Target, the flagellar protein FliT from Pseudomonadota: MNQIFANLNKLENQMQAAFSNQSWDEVEGVDDSINQYCRELMSLVDRGQVDEADAKQAMDNVMALYRSLIELLKSRKDQAGSQLKRLQSEKEAIRQYSRSTFCK

Starting design, an antibody Fv: VH: EVQLQQSGTVLARPGTSVKMSCKASGYTFTYFKMHWVKQRPGQGLEWIGSIDPGDGETNYKQKFKGKAKLTAVTSASTAYMEVNSLTNEDSAVYYCTRQAGQGVPGYWGQGTLVTVSA VL: DIQMTQTTSSLSASLGDRVTIGCRASQDIIIFLNWYQQKPDGAVRLLIYYADRLQSGVPSRFSGSGSGTHFSLTISNLEQEDIGTYFCHQSFSLPTTFGSGTKLEIK

A model of the two together, with the target as the first chain:
């Protein structure tokens, strides 16, 4: 029980560091871990094994962090979006060429 | 309601130590880090360090390593800070503050005034 | 260490005014900027965290904005109870650091 609050705090710090370093693979892994711990925390609340106000604060902290980081990521995604679309278009053209040429 | 009750004013001589307390109520003491903040008269706020009362892990601003010692007694829901080798530079109000989000002081005690004089 | 700069050290305003207090970080801190109020009696409370999130129990006339290196706190409809000193604070990296403060007085 003490472990879940401490682990969430550490994961939030890891998320901040991942954003600072633009380590997007790490962001995904940390997100998966935070989600797992939040669901475990909800289970503990339902069983009456943690204080609801403490659990609410911890989950509110996660949600506030995520809302702010998602808004920042949307801004950066808009700048990078045209480059991604170009690369995806070229990959699709190559894939279509492969299909028409080699699957006869 | 989260409440942090700090120990009273200390008058100390140079070269001695002071240990101040911060008694927590209204939440589960071991679930949230406790931070300590220094404010010299007429000055701004300076972070000293933090303690996780769940596992005893501490973090200190470099200038306070070896100068301040943070401890916690979970059975008493009380955090402590000891400041050693007191000088006039240590005359300040010291706040304990319970963390809200990672690294974010959220709920503050009333402060403990320490005055160091010969 | 990350330096937090509040160039305005004191500010006078009238009841009902809208005031804005600025804060600048010495490096990109993304959204990890928090605002504190210290009352004249020394009491300190968290107002805003993560740049723009209002802490529970804080009146909605307080708001925050900014990201990266430039942030501001806005107090709309200034009330007598709002006198005090306002500090920005970064929680991006250790050691966490505070700005020097902006003292708000009411004329």
């Amino acid at each position: 029980m003490n472990q879940i609050f401490a682990n969430l705090n550490k994961l939030e710090n890891q998320m901040q560091a991942a954003f600072s370093n633009q380590s997007w693979d790490e962001v995904e892994g940390v997100d998966d871990s935070i989600n797992q711990y939040c669901r475990e925390l909800m289970s503990l609340v339902d069983r009456g094994q943690v204080d609801e106000a403490d659990a609410k604060q911890a989950m509110d902290n996660v949600m506030a962090l995520y809302r702010s980081l998602i808004e920042l990521l949307k801004s950066r995604k808009d700048q990078a979006g045209s480059q991604l679309k170009r690369l995806q278009s070229e990959k699709e053209a190559i894939r279509q060429y492969s299909r028409s040429t080699f699957c006869k | 309601e989260v409440q942090l009750q700090q120990s009273g004013t200390v008058l100390a001589r140079p070269g001695t130590s002071v240990k101040m307390s911060c008694k927590a109520s209204g939440y589960t003491f071991t679930y949230f880090k406790m931070h300590w903040v220094k404010q010299r008269p007429g000055q701004g706020l300076e972070w000293i360090g933090s303690i996780d009362p769940g596992d005893g892990e501490t973090n200190y601003k470099q200038k306070f390593k070896g100068k301040a010692k943070l401890t916690a007694v979970t059975s008493a829901s009380t955090a402590y800070m000891e400041v050693n080798s007191l000088t006039n530079e240590d005359s300040a109000v010291y706040y304990c503050t319970r963390q809200a989000g990672q690294g974010v002081p959220g709920y503050w005690g009333q402060g403990t005034l320490v005055t160091v004089s010969a | 260490d990350i330096q937090m700069t509040q160039t305005t050290s004191s500010l006078s305003a009238s009841l009902g005014d809208r005031v804005t207090i600025g804060c600048r970080a010495s490096q990109d801190i993304i959204i990890f900027l928090n605002w504190y109020q210290q009352k004249p009696d020394g009491a300190v409370r968290l107002l805003i965290y993560y740049a723009d999130r209002l802490q529970s129990g804080v009146p909605s006339r307080f708001s925050g904005s900014g990201s990266g290196t430039h942030f501001s706190l806005t107090i709309s409809n200034l009330e007598q109870e709002d006198i005090g000193t306002y500090f920005c604070h970064q929680s991006f990296s250790l050691p966490t650091t505070f700005g020097s403060g902006t003292k708000l007085e009411i004329k």

The site is almost entirely helical, taking in FliT residues from Asn2 to Ser20 and from Asp51 to Arg76. In the starting design, VH meets Asn2, Phe5, Asn13, Asp54, Gln57 and Asn61, while VL covers Gln16, Phe19, Ser20 and the stretch from Ala64 to Leu72. Antibody residues are marked VH or VL and numbered sequentially along each chain; unmarked residues belong to FliT. All structures and binding outcomes here come from computation, not measurement. Each variant is compared with the working design, the best one so far.

What does VH Phe32Arg, in CDR-H1, do to binding?

Prediction: It is predicted to diminish binding. The original ring rests against Asp54 and Gln57. Arginine might seem a natural partner for the aspartate, but the variant yields no reliable model of the complex. A flexible, charged chain may be a poor substitute for the ring's flat surface.

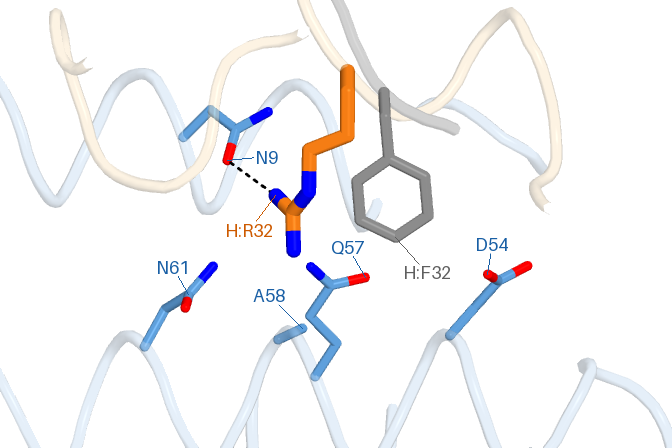
VH Phe32Arg near Asp54, Gln57 and Asn61, with the old side chain in gray, the new one in orange and target residues in blue. In every panel, a dashed line is a polar contact in that particular model; the text follows the consensus of the predictions, so the two can differ.

How does the pair VH Thr30Val and VL Ser91Met fare?

Prediction: The pair is predicted to be very damaging. VH Thr30 in CDR-H1 hydrogen-bonds to Asn2, and the backbone of VL Ser91 in CDR-L3 bonds to Gln16. Valine lacks the hydroxyl, and methionine's bulk could displace its loop. The new arrangement is uncertain, and neither mutation can be blamed individually.

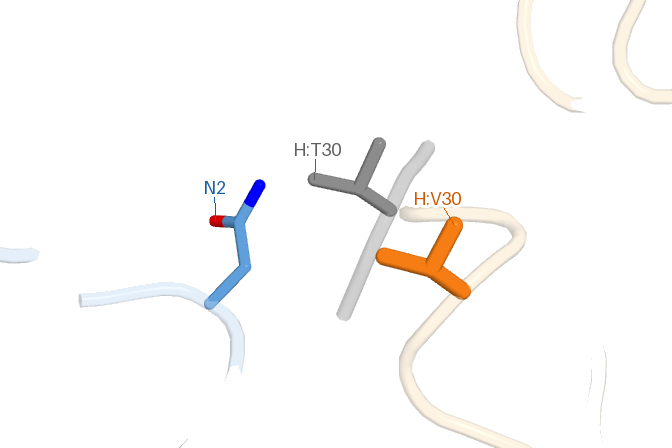
VH Thr30Val beside Asn2.

What if the working design receives VH Phe32Ser?

Prediction: Serine is predicted to be harmful, and the antibody cannot be placed with confidence. A small polar group probably leaves bare much of the surface that the ring covers on Asp54 and Gln57.

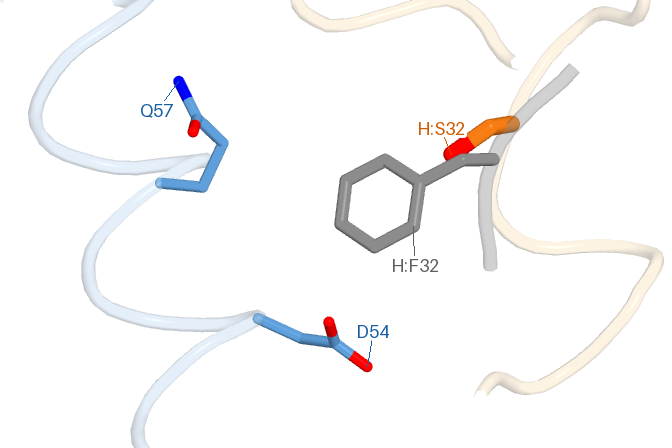
VH Phe32Ser with Asp54 and Gln57.

What is the effect of VH Tyr31Phe, also in CDR-H1?

Prediction: This mutation is predicted to diminish binding. The tyrosine lies against Asn2, Phe5 and Asp54, and phenylalanine removes only its hydroxyl. With no dependable structure for the variant, one can only infer that a polar group matters in this partly polar setting.

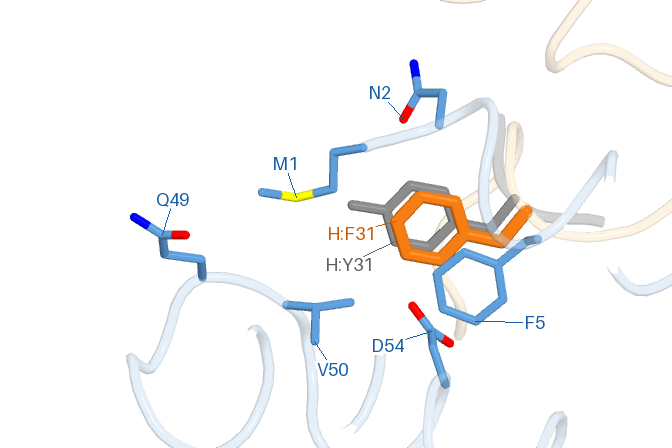
VH Tyr31Phe near Asn2, Phe5 and Asp54.

How does the interface respond to VL Phe32Leu, in CDR-L1?

Prediction: Leucine is predicted to be tolerated, with little net change. The ring contacts Gln16, Leu65 and Leu69, whereas leucine sits against Ser68. Hydrogen bonds appear from VH Asp52 to Asn9, VH Gln102 to Asn13 and the VL Phe92 backbone to Gln16. Meanwhile VL Ile30 loses Phe19, VL Tyr49 loses Ala64 and VL Tyr50 loses Leu65. The gains and losses seem to cancel, and the working design stays as it is.

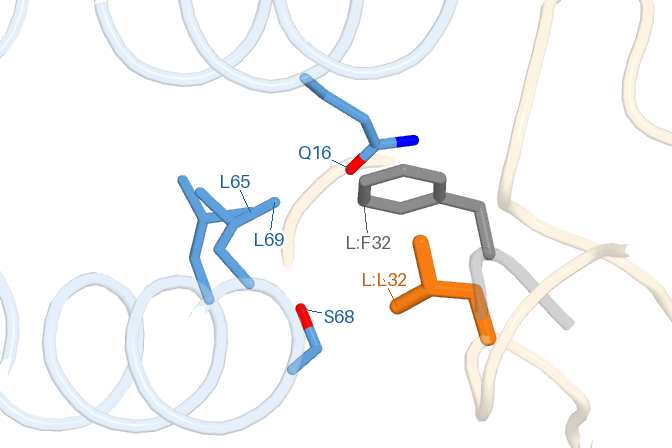
VL Phe32Leu among Gln16, Leu65, Ser68 and Leu69.

What follows from combining VH Phe32His with VL Phe32Ile?

Prediction: Together they are predicted to diminish binding sharply. The VH ring on Asp54 and Gln57 becomes smaller and more polar, and the VL ring on Gln16, Leu65 and Leu69 becomes a branched aliphatic group. Disturbing both patches may be too much, but no trustworthy model emerges and the two effects cannot be separated.

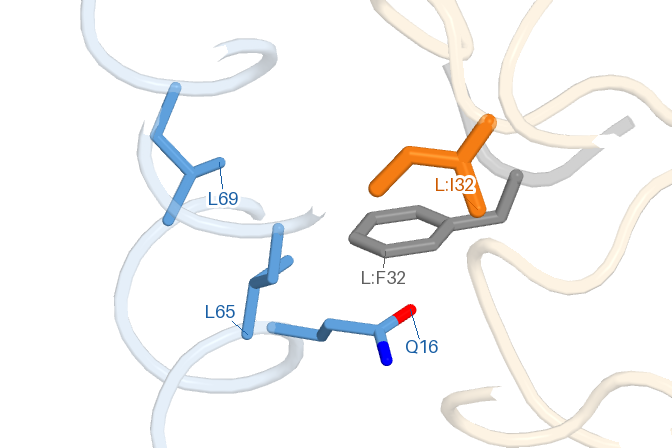
VL Phe32Ile with Gln16, Leu65 and Leu69.

Where does VH Phe32Gly leave the design?

Prediction: Glycine is predicted to be severely damaging, and the binding geometry is unresolved. It leaves no side chain to meet Asp54 and Gln57 and may loosen the loop too. Taken with arginine and serine, this suggests that the position favors a large, rigid, nonpolar group.

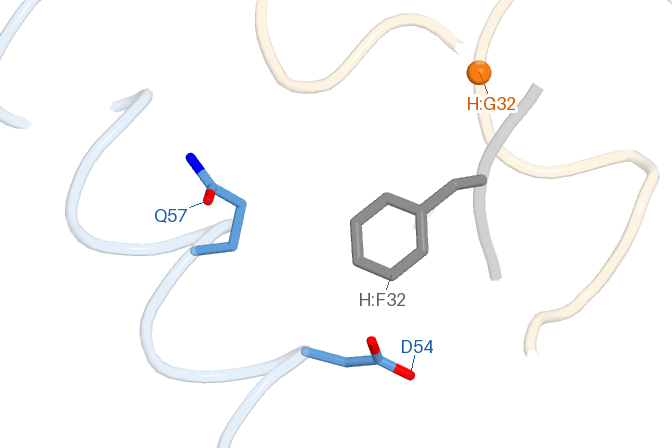
VH Phe32Gly beside Asp54 and Gln57.

What happens with VL Tyr50Val, in CDR-L2?

Prediction: Valine is predicted to be harmful. The tyrosine lies across Ala64 and Leu65, a nonpolar patch on the helix. Valine is nonpolar too, but probably cannot cover the same area; the modelled complex is too uncertain to confirm this.

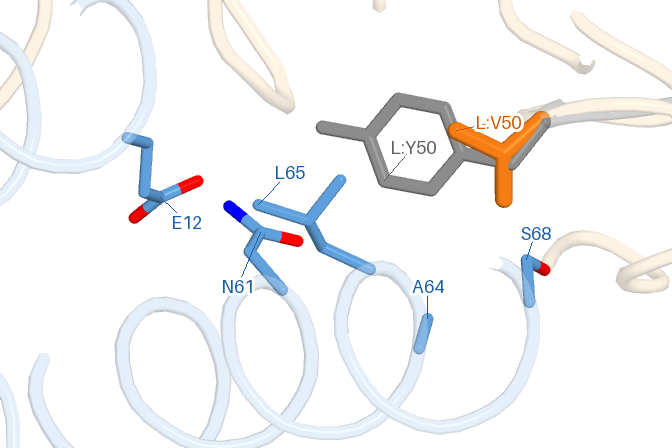
VL Tyr50Val, laid onto the earlier design's pose, near Asn61, Ala64 and Leu65.

How does VL Arg53Lys, in the same loop, compare with the working design?

Prediction: The swap is predicted to be harmless but brings no clear gain. Arginine contacts Ala64 and Arg67, placing one positive charge near another. Lysine only grazes Ala64, so any relief from repulsion may be offset by lost contact. The mutation is not kept.

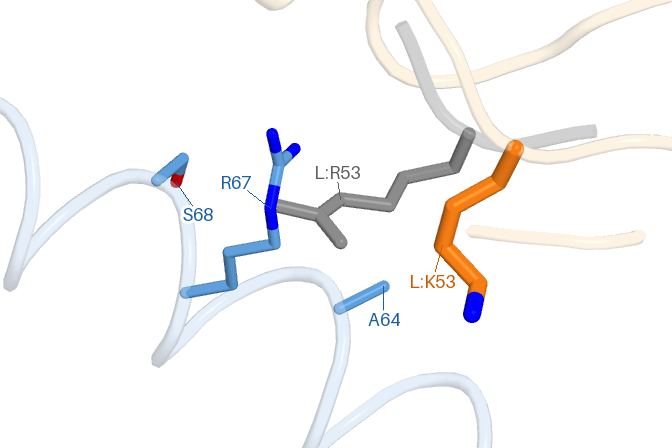
VL Arg53Lys with Ala64, Arg67 and Ser68.

What about VL Tyr50Leu?

Prediction: Leucine is predicted to diminish binding, again without a reliable placement. Since neither aliphatic residue replaces tyrosine over Ala64 and Leu65, the broad ring, its hydroxyl or both probably matter.

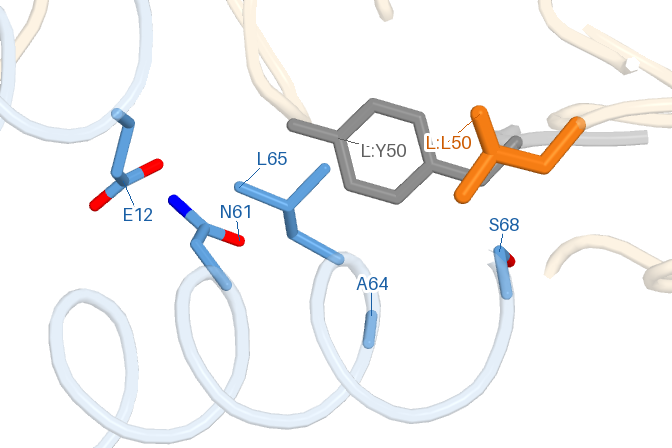
VL Tyr50Leu near Asn61, Ala64, Leu65 and Ser68.

What comes of VH Asp52Lys, in CDR-H2?

Prediction: The charge reversal is predicted to be highly damaging. The aspartate makes only glancing contact with Ala6, and the variant has no well-defined binding mode, so contacts explain little. Repulsion from nearby Lys10 is one possibility.

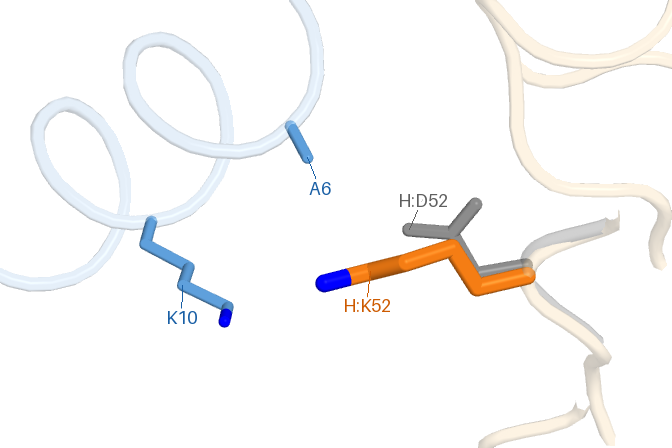
VH Asp52Lys, laid onto the earlier design's pose, with Ala6 and Lys10.

How do VH Tyr31Ser and VH Gln102His behave together?

Prediction: This combination is predicted to be very harmful. Serine gives up the ring that meets Asn2, Phe5 and Asp54, while histidine puts a stiffer group in CDR-H3 where glutamine leans on Asn13. The complex cannot be modelled confidently, and either mutation or both could be responsible.

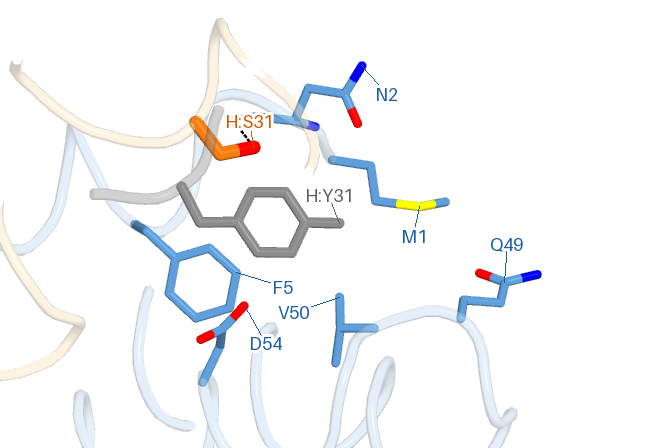
VH Tyr31Ser near Asn2, Phe5 and Asp54.

What is expected of VH Asp55Asn, in CDR-H2?

Prediction: It is predicted to be damaging. The aspartate only brushes Lys10, but opposite charges can attract without close contact. Asparagine keeps the shape and drops the charge, which hints at an electrostatic role, although the variant's structure is in doubt.

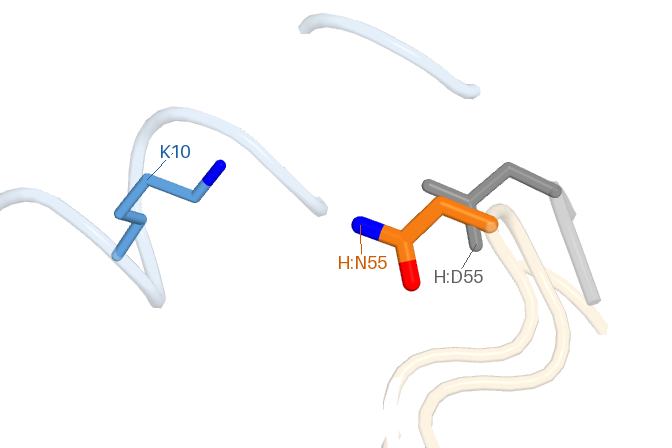
VH Asp55Asn beside Lys10.

How does VH Ala100Ser, in CDR-H3, affect the design?

Prediction: The added hydroxyl is predicted to diminish binding greatly. Alanine bonds to Asn61 through its backbone, which serine could also do, so the contacts do not explain this result. No credible arrangement is found; perhaps a polar side chain is costly to bury here.

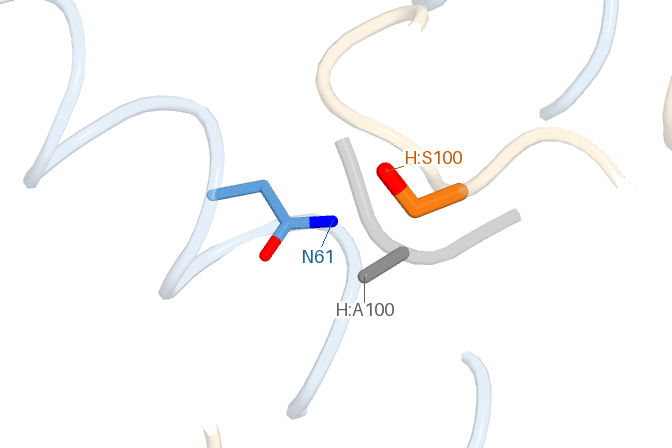
VH Ala100Ser next to Asn61.

What results from VH Tyr31Leu with VL Phe92Ser?

Prediction: The two are predicted to be harmful in combination. They remove the VH ring against Asn2, Phe5 and Asp54 and the CDR-L3 ring against Ser20. Lost surface is a plausible cause, but the new contacts are unknown and neither mutation is tested alone.

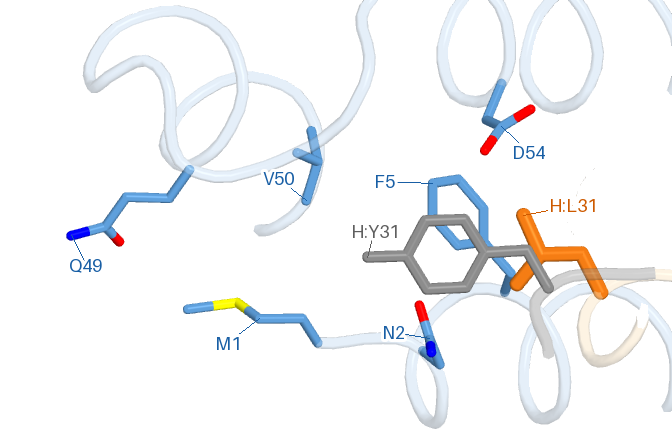
VH Tyr31Leu near Asn2, Phe5 and Asp54.

What does VH Tyr31Asn do?

Prediction: Asparagine is predicted to boost binding greatly. It gives up Asn2, keeps contact with Phe5 and forms a hydrogen bond to Asp54, which tyrosine merely rests against. The neighboring VH Phe32 now reaches Phe5 as well, although VL Ile30 loses Phe19 and VL Phe32 loses Leu69.

A compact amide seems to suit this spot, donating a bond to the carboxylate while leaving room for the adjacent ring. Phenylalanine and leucine offer no such donor, and serine may be too short, though the last two appear only in paired mutations. This variant becomes the working design.

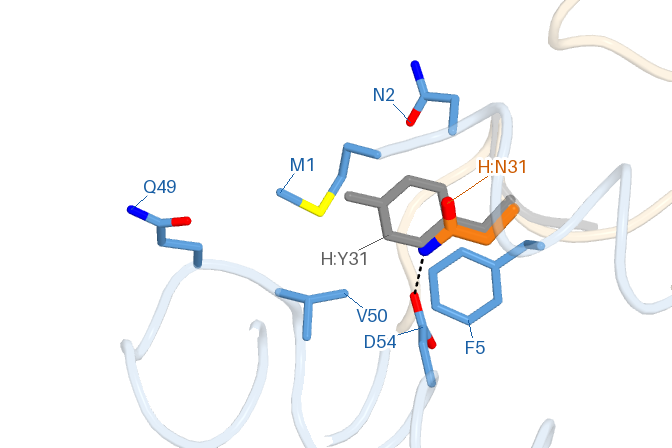
VH Tyr31Asn with Asn2, Phe5 and Asp54.

With that in place, what is the effect of VL Arg53Asn?

Prediction: The mutation is predicted to be highly advantageous. Where arginine holds a like charge near Arg67, asparagine hydrogen-bonds to Arg67, Ser68 and the backbone of Ala64, while still nestling against Ala64. New backbone bonds also run from VL Tyr50 to Ser68, VL Asp52 to Arg67 and VH Gln102 to Glu12.

The costs are the VH Tyr107 bond to Gln57, the VL Asp28 salt bridge with Arg76 and the VL Ile30 contact with Leu72. Unlike lysine, asparagine is short and neutral, which probably lets the loop settle against the helix. It is carried forward.

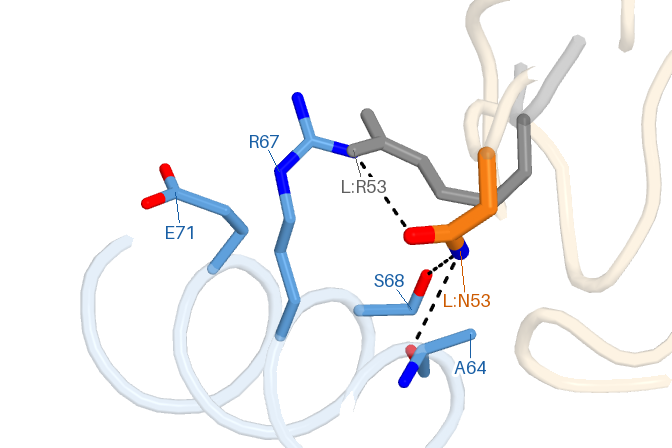
VL Arg53Asn beside Ala64, Arg67 and Ser68.

How does the working design respond to VH Ala100Val together with VL Ile30Leu?

Prediction: The pair is predicted to be helpful. At VH position 100, the backbone bond to Asn61 gives way to a valine contact with Gln57. In CDR-L1, isoleucine by now touches Phe19 and Ser20, whereas leucine spans Phe19 and Leu72, a fitting match of nonpolar surfaces.

The VL Asp28 salt bridge with Arg76 returns, VL Tyr50 hydrogen-bonds to Asn61, and VH Gln102 settles against Glu12. Closer nonpolar packing may underlie the gain, but the credit cannot be divided between the mutations. Both are kept.

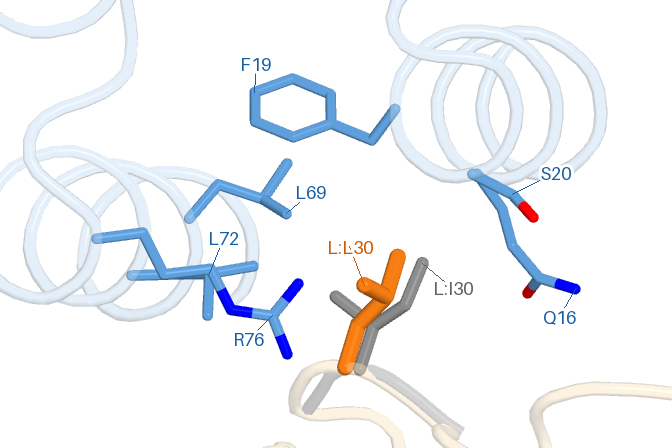
VL Ile30Leu near Phe19, Ser20, Leu72 and Arg76.

The best design overall carries VH Tyr31Asn, VH Ala100Val, VL Ile30Leu and VL Arg53Asn. It is predicted to bind far better than the starting design, and its interface is modelled with confidence.

Its sequence: VH: EVQLQQSGTVLARPGTSVKMSCKASGYTFTNFKMHWVKQRPGQGLEWIGSIDPGDGETNYKQKFKGKAKLTAVTSASTAYMEVNSLTNEDSAVYYCTRQVGQGVPGYWGQGTLVTVSA VL: DIQMTQTTSSLSASLGDRVTIGCRASQDILIFLNWYQQKPDGAVRLLIYYADNLQSGVPSRFSGSGSGTHFSLTISNLEQEDIGTYFCHQSFSLPTTFGSGTKLEIK

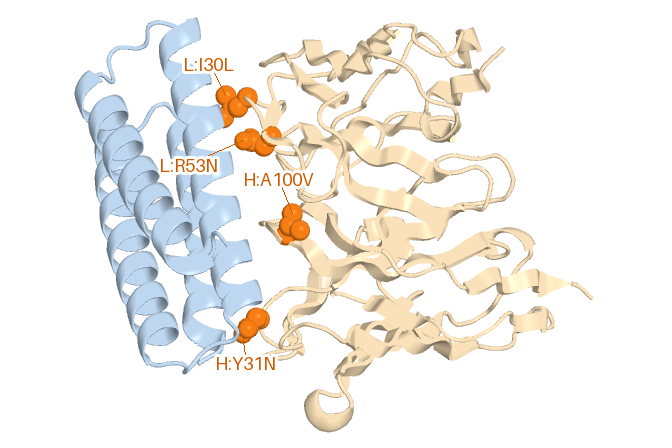
The whole final complex, with FliT in pale blue, the antibody in pale orange and side chains that differ from the start as orange spheres.

Against this site, the predictions favor short, neutral amides beside the target's charged residues: asparagine at VH 31 for Asp54, and at VL 53 for Arg67 and its neighbors Ala64 and Ser68. They favor aromatic rings at VH 32, over Phe5, Asp54 and Gln57, and at VL 50, over Asn61, Ala64 and Leu65. Nonpolar side chains suit VH 100 near Gln57 and VL 30 between Phe19 and Leu72, with valine and leucine supported as a pair. VL 32 accepts phenylalanine or leucine. In the final model, VH Thr28 also bonds to Asp54, VH Gln102 engages Asn9, Glu12 and Asn13, and VL Asp28 pairs with Arg76.

The predictions argue against small or charged replacements for VH Phe32, aliphatic replacements for VL Tyr50, phenylalanine at VH 31, serine at VH 100 and a long positive side chain facing Arg67. They also favor keeping the aspartates at VH 52 and VH 55, near Lys10, however light their direct contact.